The target is chorismate dehydratase from Acidobacteriota.

Target sequence: MAGQRESRKESGEAGGRGGASRVAASSYLNTAPLIWSFARGPRRGEVELLTDTAPARCADMLARGQVEAALVPVVEYQRLPETAIVPGVCVGARREVQSVVLVTRGAPLEEVRSVALDTSSRTSSALVEVIFREFLGRAPRLVPSAPNLREMLAAHDAALVIGDPAMTFAREGLRVYDMAALWRGFTGLGFVFAVWMAHGDAAARVLEIDFAGARDQGLARVEEIAAECERELGRPRAELVRYLRENICFELDGAMRAGLELFFSLAHKHGVTRELRPLRWLGDGGR

Starting minibinder: MEIREFESNEELIEFLRELGERYPPGSEEFRRLLIRYFLYFIPNMDKVNEEALELFRELRKRA

Computed backbone of the complex, before any changes:
């Protein structure tokens, strides 16, 4: 083995970060603590961070091999057989999520026969199906729709509103159902909306990325993150800080994993996903 | 059908227990009524404590 006398060239020496893992994530407020350190903080340059406005596109990039890891809607796990979940980190909610809501014009949810879906998050759409089919015993017509609440409710009995728009609409005269609260009410569990996923072929490289440390560093900067978002969202900074600290759960612990497993089981039971893969964690089995 | 108002979680819990005694296991009417009360209180989750939610989940399994 004579060729081992030379030290290995570190990535980034050639004027660019050649060899740095490509990592995709959306740019919503609730993902900002997870990516802050890679984009602006102590871990800047450790990954080639690719941002996009839609979680579904991040999943597509991972599926096409355009990135080694991506923050993707959890339901994508069941469609991507060569992937594993990064342990310990998620975007979820233990009680209320506030940014994923089902809205009616006052009709009770059990009377809903059609739902306009903002399909920018496939996990949220899948959760709507599970809630109706499993817990309400209903199968309303689900229609992909442009994300305009007034128009969605003019055409349908209910509307799924996701992300920062879910936090800014006027609620007077409407009935608003927080999807994590519904889930917790029926199951007693928290809900996981998104996780970091990696291809198995990239496992060794992605294992070098400290996603939990990046999360912790971003959470230490929540005030700064909220200040940057305050103008865009038109909401008081203190409300955005509380949202990030209290509504969103960024820790994928055993209790949150139980909710994820139940969701996958129920989604498969009702044909929302074709497959039911057991959870595979990046780093398990040393491979 | 009118949704009954409650002033405390204790009143809600007592009502849910009485409801569970009134209907036979597997009653579709019971299932629908449980869900109606549950969905009515979701917008006000800060008023419904964990004991009431656990009772709701128990009764729903029996319905």
């Amino acid at each position: 083995m004579a060729g081992q006398r030379e030290s290995r060239k570190e990535s980034g020496e050639a004027g660019g970060r050649g060899g740095a893992s490509r990592v995709a994530a959306s740019s919503y407020l609730n993902t900002a603590p997870l990516i802050w350190s890679f984009a602006r903080g102590p871990r800047r340059g450790e990954v080639e961070l690719l941002t996009d406005t839609a979680p579904a596109r991040c999943a597509d990039m991972l599926a096409r091999g355009q990135v080694e890891a991506a923050l993707v809607p959890v339901v994508e796990y069941q469609r991507l057989p060569e992937t594993a979940i990064v342990p310990g980190v998620c975007v979820g909610a233990r009680r209320e999520v506030q940014s994923v809501v089902l809205v009616t014009r006052g009709a009770p949810l059990e009377e809903v026969r059609s739902v306009a879906l903002d399909t920018s998050s496939r996990t949220s759409s899948a959760l709507v199906e599970v809630i109706f089919r499993e817990f309400l015993g209903r199968a309303p017509r689900l229609v992909p729709s442009a994300p305009n609440l007034r128009e969605m409710l003019a055409a349908h009995d209910a509307a799924l509103v996701i992300g920062d728009p879910a936090m800014t609409f006027a609620r007077e005269g409407l009935r608003v159902y927080d999807m994590a609260a519904l889930w917790r009410g029926f199951t007693g569990l928290g809900f996981v909306f998104a996780v970091w996923m990696a291809h198995g072929d990239a496992a060794a490289r992605v294992l070098e990325i400290d996603f939990a440390g990046a999360r912790d560093q971003g959470l230490a900067r929540v005030e700064e993150i909220a200040a940057e978002c305050e103008r865009e969202l038109g909401r008081p900074r203190a409300e955005l800080v509380r949202y990030l600290r209290e509504n969103i759960c960024f820790e994928l612990d055993g209790a949150m994993r139980a909710g994820l497993e139940l969701f996958f089981s129920l989604a498969h039971k009702h044909g929302v996903t074709r497959e039911l893969r057991p959870l595979r964690w990046l780093g398990d089995g040393g491979r | 059908m009118e949704i009954r108002e409650f002033e405390s979680n204790e009143e809600l819990i007592e009502f849910l227990r009485e409801l569970g005694e009134r209907y036979p296991p597997g009653s579709e009417e019971f299932r629908r009524l449980l869900i109606r009360y549950f969905l009515y209180f979701i917008p006000n989750m800060d008023k419904v404590n964990e004991e009431a939610l656990e009772l709701f989940r128990e009764l729903r399994k029996r319905a």

Every structure, gain, loss and neutral effect described here is a computational estimate, not a measurement.

## Mutant 1

Binder Leu39 rests on target Leu109, Leu136 and Tyr177, Ile42 on target Tyr177 and Leu182, and Glu50 pairs with target Arg184. Would L39F, I42V and E50Y improve this starting template?

Result: Probably not; it looks far worse. No reliable binding pose emerges, so crowding at 39, reduced packing at 42 and a lost charge at 50 are only possible causes.

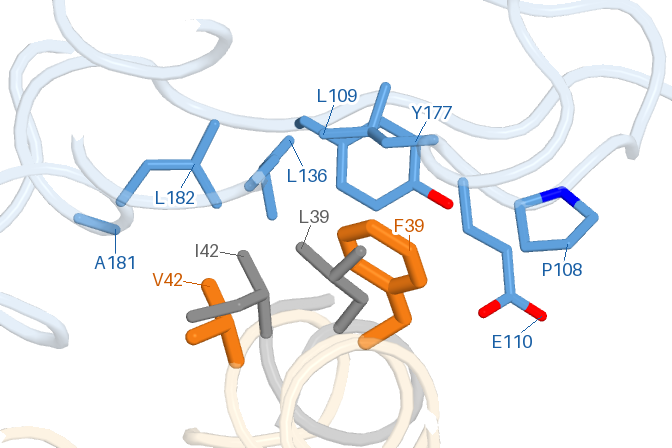
L39F and I42V near target Leu109, Leu136, Tyr177 and Leu182, with old side chains gray, new ones orange and target residues blue. Throughout, dashed lines are the polar contacts of just the one model drawn; some don't hold up in repeat predictions, and the text doesn't count them.

## Mutant 2

Binder Ile35 grazes target Phe135 and Leu136, and Glu50 pairs with target Arg184. Binder Arg57 hydrogen-bonds to the target backbone at Arg184 and Gly185 and lies along Phe186 to Gly188. How do I35F, E50W and R57M alter the interaction?

Result: The predicted interaction is greatly diminished, and the binder's placement is uncertain. Tryptophan cannot keep the salt bridge, nor methionine the hydrogen bonds, which may explain the drop.

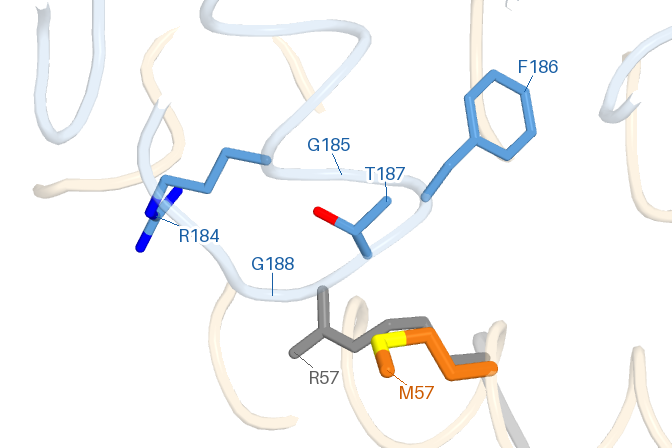
R57M, overlaid on the template's pose, beside target Arg184 to Gly188.

## Mutant 3

Binder Ile42 contacts target Tyr177 and Leu182, Leu53 brushes target Arg184, and Phe56 meets target Phe186. Which way does affinity move with I42M, L53F and F56H?

Result: Sharply downward, by prediction. There is no dependable pose to interpret, though polar histidine may be a poor partner for the target's Phe186 ring.

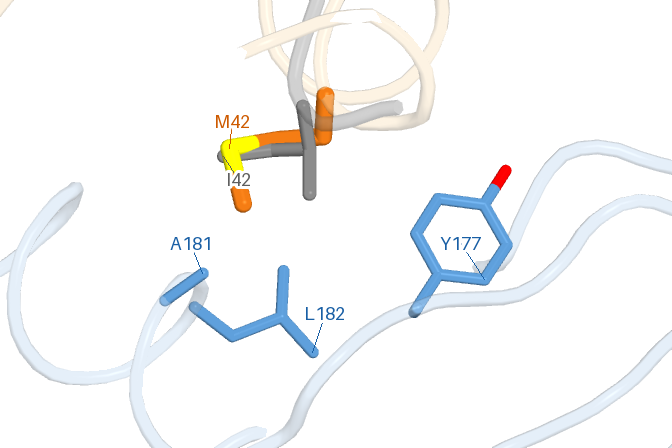
I42M beside target Tyr177, Ala181 and Leu182.

## Mutant 4

Binder Ile35 skims target Phe135 and Leu136, while Arg36 forms a salt bridge with target Glu110. With I35E and R36A, would the complex be more or less stable?

Result: Less stable, as modelled. Binder Ala36 hardly reaches target Glu110, Glu35 presses on target Leu136, and Leu39 loses its packing on target Tyr177. The missing salt bridge and a charge beside a hydrophobic patch could both contribute.

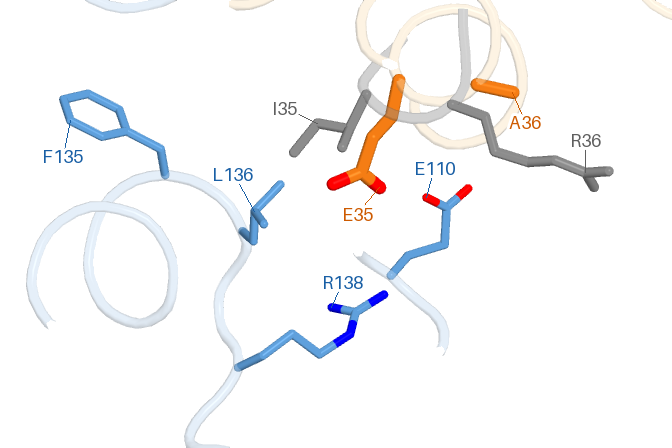
I35E and R36A near target Glu110, Phe135 and Leu136.

## Mutant 5

Binder Arg36 pairs with target Glu110, Leu39 sits among target Leu109, Leu136 and Tyr177, and Arg57 bonds to the target backbone. Do R36Y, L39K and R57T weaken or strengthen the grip?

Result: They weaken the predicted grip severely, leaving no trustworthy pose. Plausibly, lysine's charge suits the hydrophobic patch poorly, while replacing the arginines removes polar anchors.

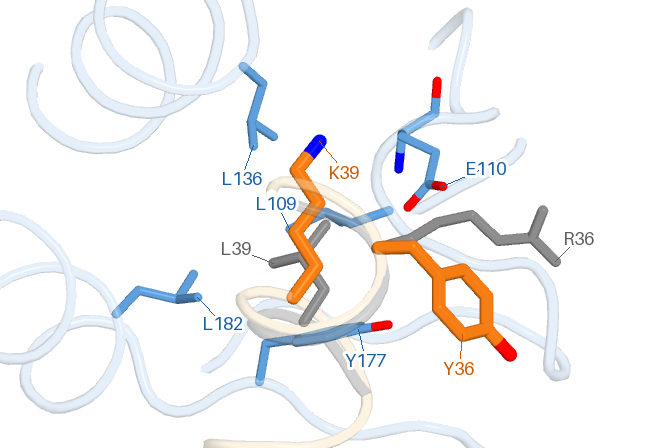
L39K and R36Y, overlaid on the template's pose, near target Leu109, Glu110, Leu136 and Tyr177.

## Mutant 6

Binder Ile42 lies against target Tyr177 and Leu182, Val48 has no lasting target contact, and Glu50 pairs with target Arg184. Are I42L, V48L and E50D together a gain, a loss or neutral?

Result: A predicted gain, and this becomes the template. Binder Leu42 settles on target Ala181 and Leu182, Asp50 bridges target Arg95 as well as Arg184, and Leu48 stays off the interface. Binder Phe38 also picks up target Leu182, and Leu39 gains a backbone hydrogen bond to target Tyr177. Better helix seating and charge pairing may both help, but no mutation is tested alone.

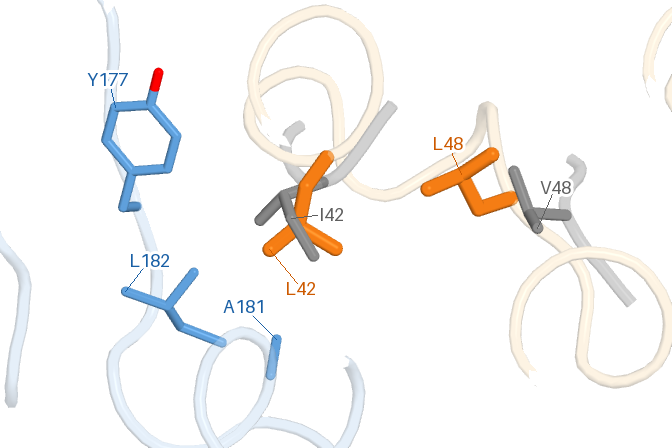
I42L and V48L, with target Tyr177, Ala181 and Leu182.

## Mutant 7

Binder Phe38 covers target Leu182, Gly185 and Phe186, and Arg57 bonds to the backbone of target Arg184 and Gly185. Would F38Y and R57I make the binder better?

Result: Probably not; it looks much worse. Binder Tyr38 hydrogen-bonds to the backbone of target Ala181 and Gly185, but Ile57 only packs, and both positions lose target Phe186. Target Arg184 trades binder Asp50 for Glu54. The new bonds apparently cannot repay the lost anchoring.

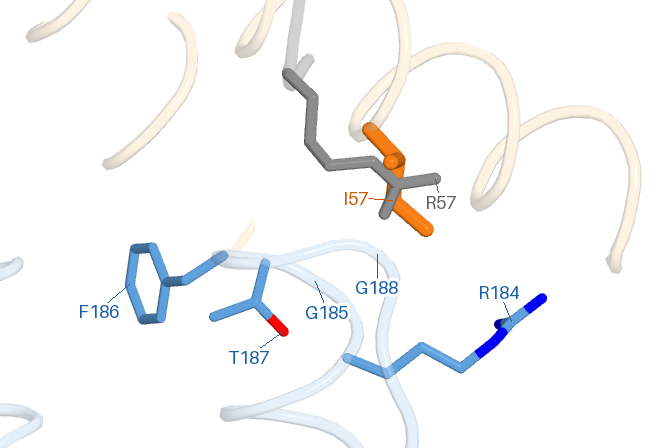
R57I beside target Arg184 to Gly188.

## Mutant 8

Binder Leu42 contacts target Ala181 and Leu182, Pro43 rests on target Tyr177, and Leu53 grazes target Arg184 and Gly185. How do L42I, P43E and L53I change the interaction?

Result: The computed interaction is much diminished. Binder Glu43 gains a salt bridge to target Arg175, Ile42 adds target Tyr177, and Ile53 meets target Gly185. However, binder Leu39 loses its hydrogen bond to target Tyr177, and Arg57 swaps its bond to target Arg184 for Thr187. Removing the rigid loop proline may unsettle the neighboring helices.

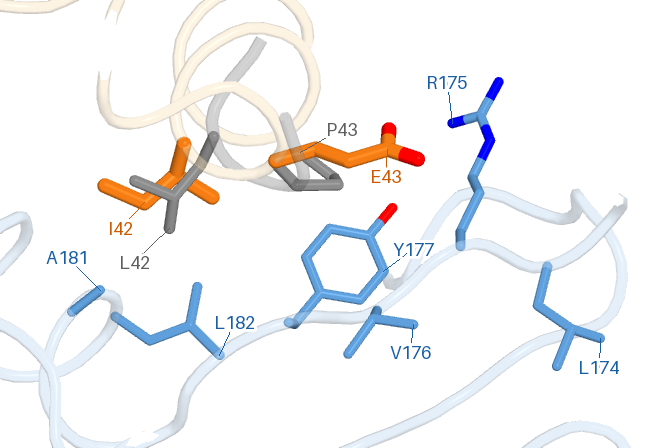
L42I and P43E near target Arg175, Tyr177, Ala181 and Leu182.

## Mutant 9

Binder Met45 lightly touches target Glu96, as Leu53 does target Arg184 and Gly185. Where does affinity go with M45F and L53M?

Result: Predicted affinity stays about level, and the template is kept. Binder Phe45 finds no steady partner, Met53 only skims the target, and Phe38 loses target Leu182. Exchanging hydrophobic side chains at these fringe positions seems to matter little.

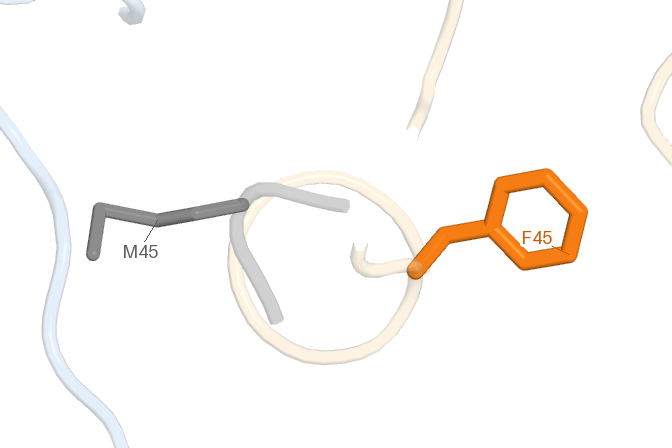
M45F, with the template overlaid on the new pose and no target residue near enough to draw.

## Mutant 10

Binder Ile35 brushes target Phe135 and Leu136, and Phe38 lies over target Leu182, Gly185 and Phe186. Would I35A and F38I make the complex more or less stable?

Result: Far less stable, in the prediction. The binder shifts: Ala35, Ile38 and Leu39 all contact target Phe186, while binder Leu39 and Pro43 let go of target Tyr177. The larger side chains may have held the helix in register.

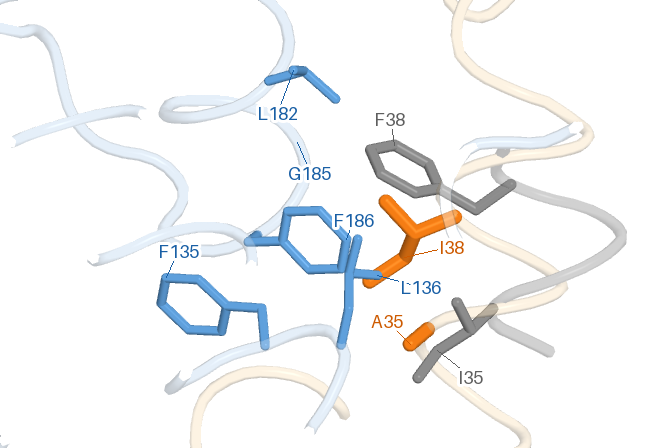
F38I and I35A near target Phe135, Leu136, Gly185 and Phe186.

## Mutant 11

Binder Phe38 sits on target Leu182, Gly185 and Phe186, and Leu39 on target Leu109 and Tyr177. Do F38Y and L39F loosen or tighten the grip?

Result: They are expected to loosen it greatly, and no convincing pose is found. Both appeared in earlier losing mutants, suggesting little tolerance here for an added hydroxyl or extra bulk.

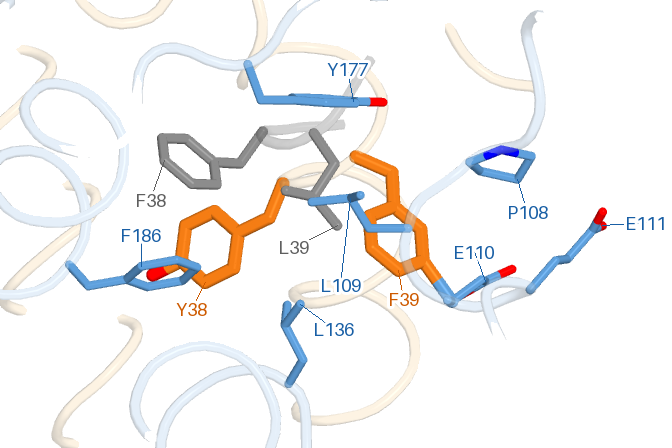
L39F and F38Y near target Leu109, Leu136, Tyr177 and Phe186.

## Mutant 12

Binder Glu14, in the first helix, has no consistent target contact, and loop residue Met45 just reaches target Glu96. Do E14A and M45P count as gain, loss or neutral?

Result: A computed gain, and both join the template. Neither new residue holds the target, so contacts do not explain it. Proline might stiffen the loop, and alanine might favor the helix.

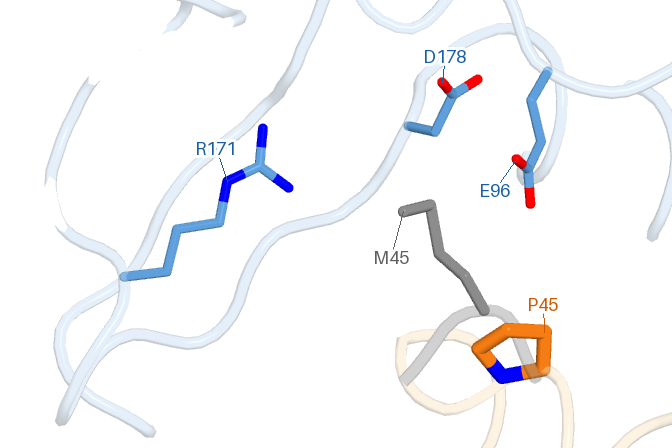
M45P, with target Glu96, Arg171 and Asp178.

## Mutant 13

Binder Leu39 now nestles among target Leu109, Glu110, Leu136 and Tyr177, while Tyr40 leans on target Arg175 and makes a backbone hydrogen bond to it. Would L39K and Y40A improve the binder?

Result: Probably not; it looks far worse, with no reliable placement. As in mutant 5, burying lysine is a likely cost, and alanine gives up the tyrosine ring's packing.

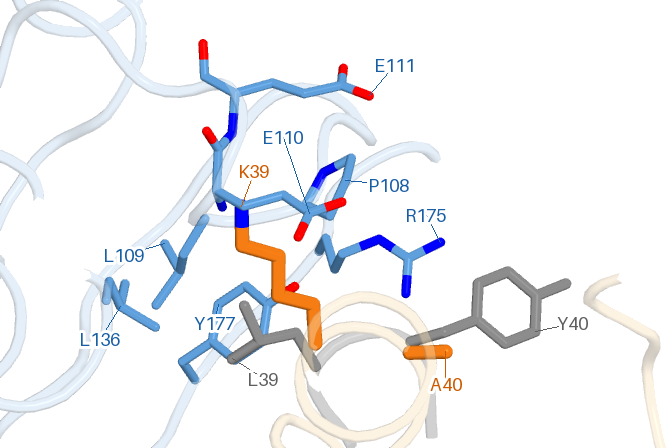
L39K and Y40A, overlaid on the template's pose, near target Leu109, Leu136, Arg175 and Tyr177.

## Mutant 14

Binder Asn9 makes no persistent target contact, and Leu53 only grazes target Arg184 and Gly185. What do N9A and L53Q do to the interaction?

Result: The predicted interaction is enhanced, and both are kept. Binder Gln53 hydrogen-bonds to target Arg184, while Ala9 stays off the interface. Binder Leu39 loses target Leu136 and its bond to Tyr177, and Pro43 also comes off that tyrosine. The new polar contact may outweigh these losses, though N9A could contribute.

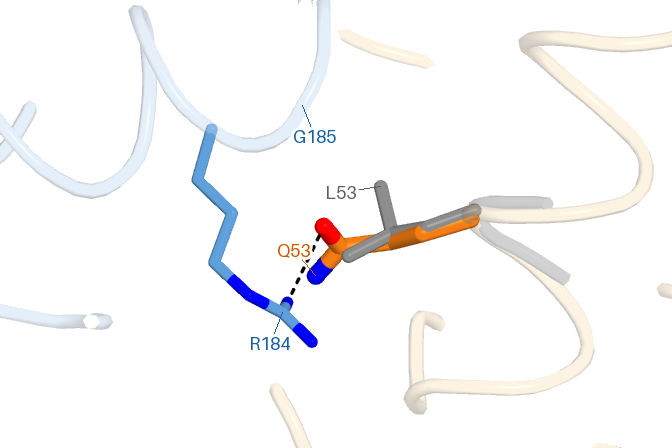
L53Q beside target Arg184 and Gly185.

## What does this target want from a binder?

The best design is mutant 14, which carries N9A, E14A, I42L, M45P, V48L, E50D and L53Q. It is predicted to be far better than the start, with a confidently modelled interface.

Final sequence: MEIREFESAEELIAFLRELGERYPPGSEEFRRLLIRYFLYFLPNPDKLNDEAQELFRELRKRA

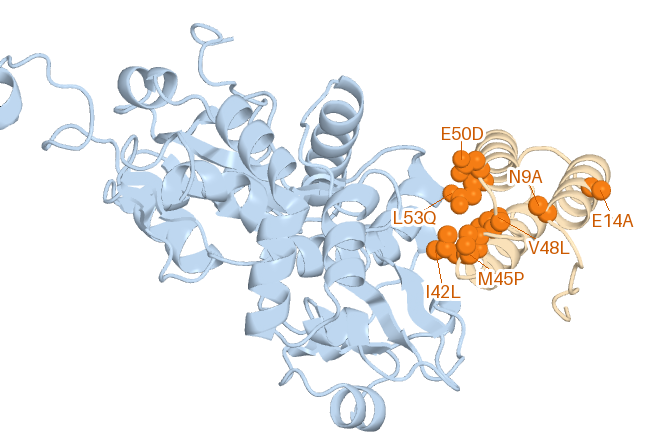
The final complex, with the target pale blue, the binder pale orange and side chains changed from the start as orange spheres.

The predictions favor a closely fitted hydrophobic face on the binder's second helix: Phe38 on target Gly185 and Phe186, Leu39 on target Leu109 and Tyr177, and Leu42 on target Ala181 and Leu182. Binder Leu39 and Tyr40 add backbone hydrogen bonds to target Arg175.

On the third helix, they favor a short acid at 50 for target Arg95 and Arg184, an amide at 53 for Arg184, and arginine at 57 for the backbone of Arg184 and Gly185. Binder Phe56 and Arg60 help cover target Phe186. Prolines at 43 and 45 appear to suit the connecting loop.

They disfavor lysine or phenylalanine at binder position 39, tyrosine or isoleucine at 38, aromatics at 50, and replacing Arg57. Because every mutant combines mutations, each of these preferences remains an inference.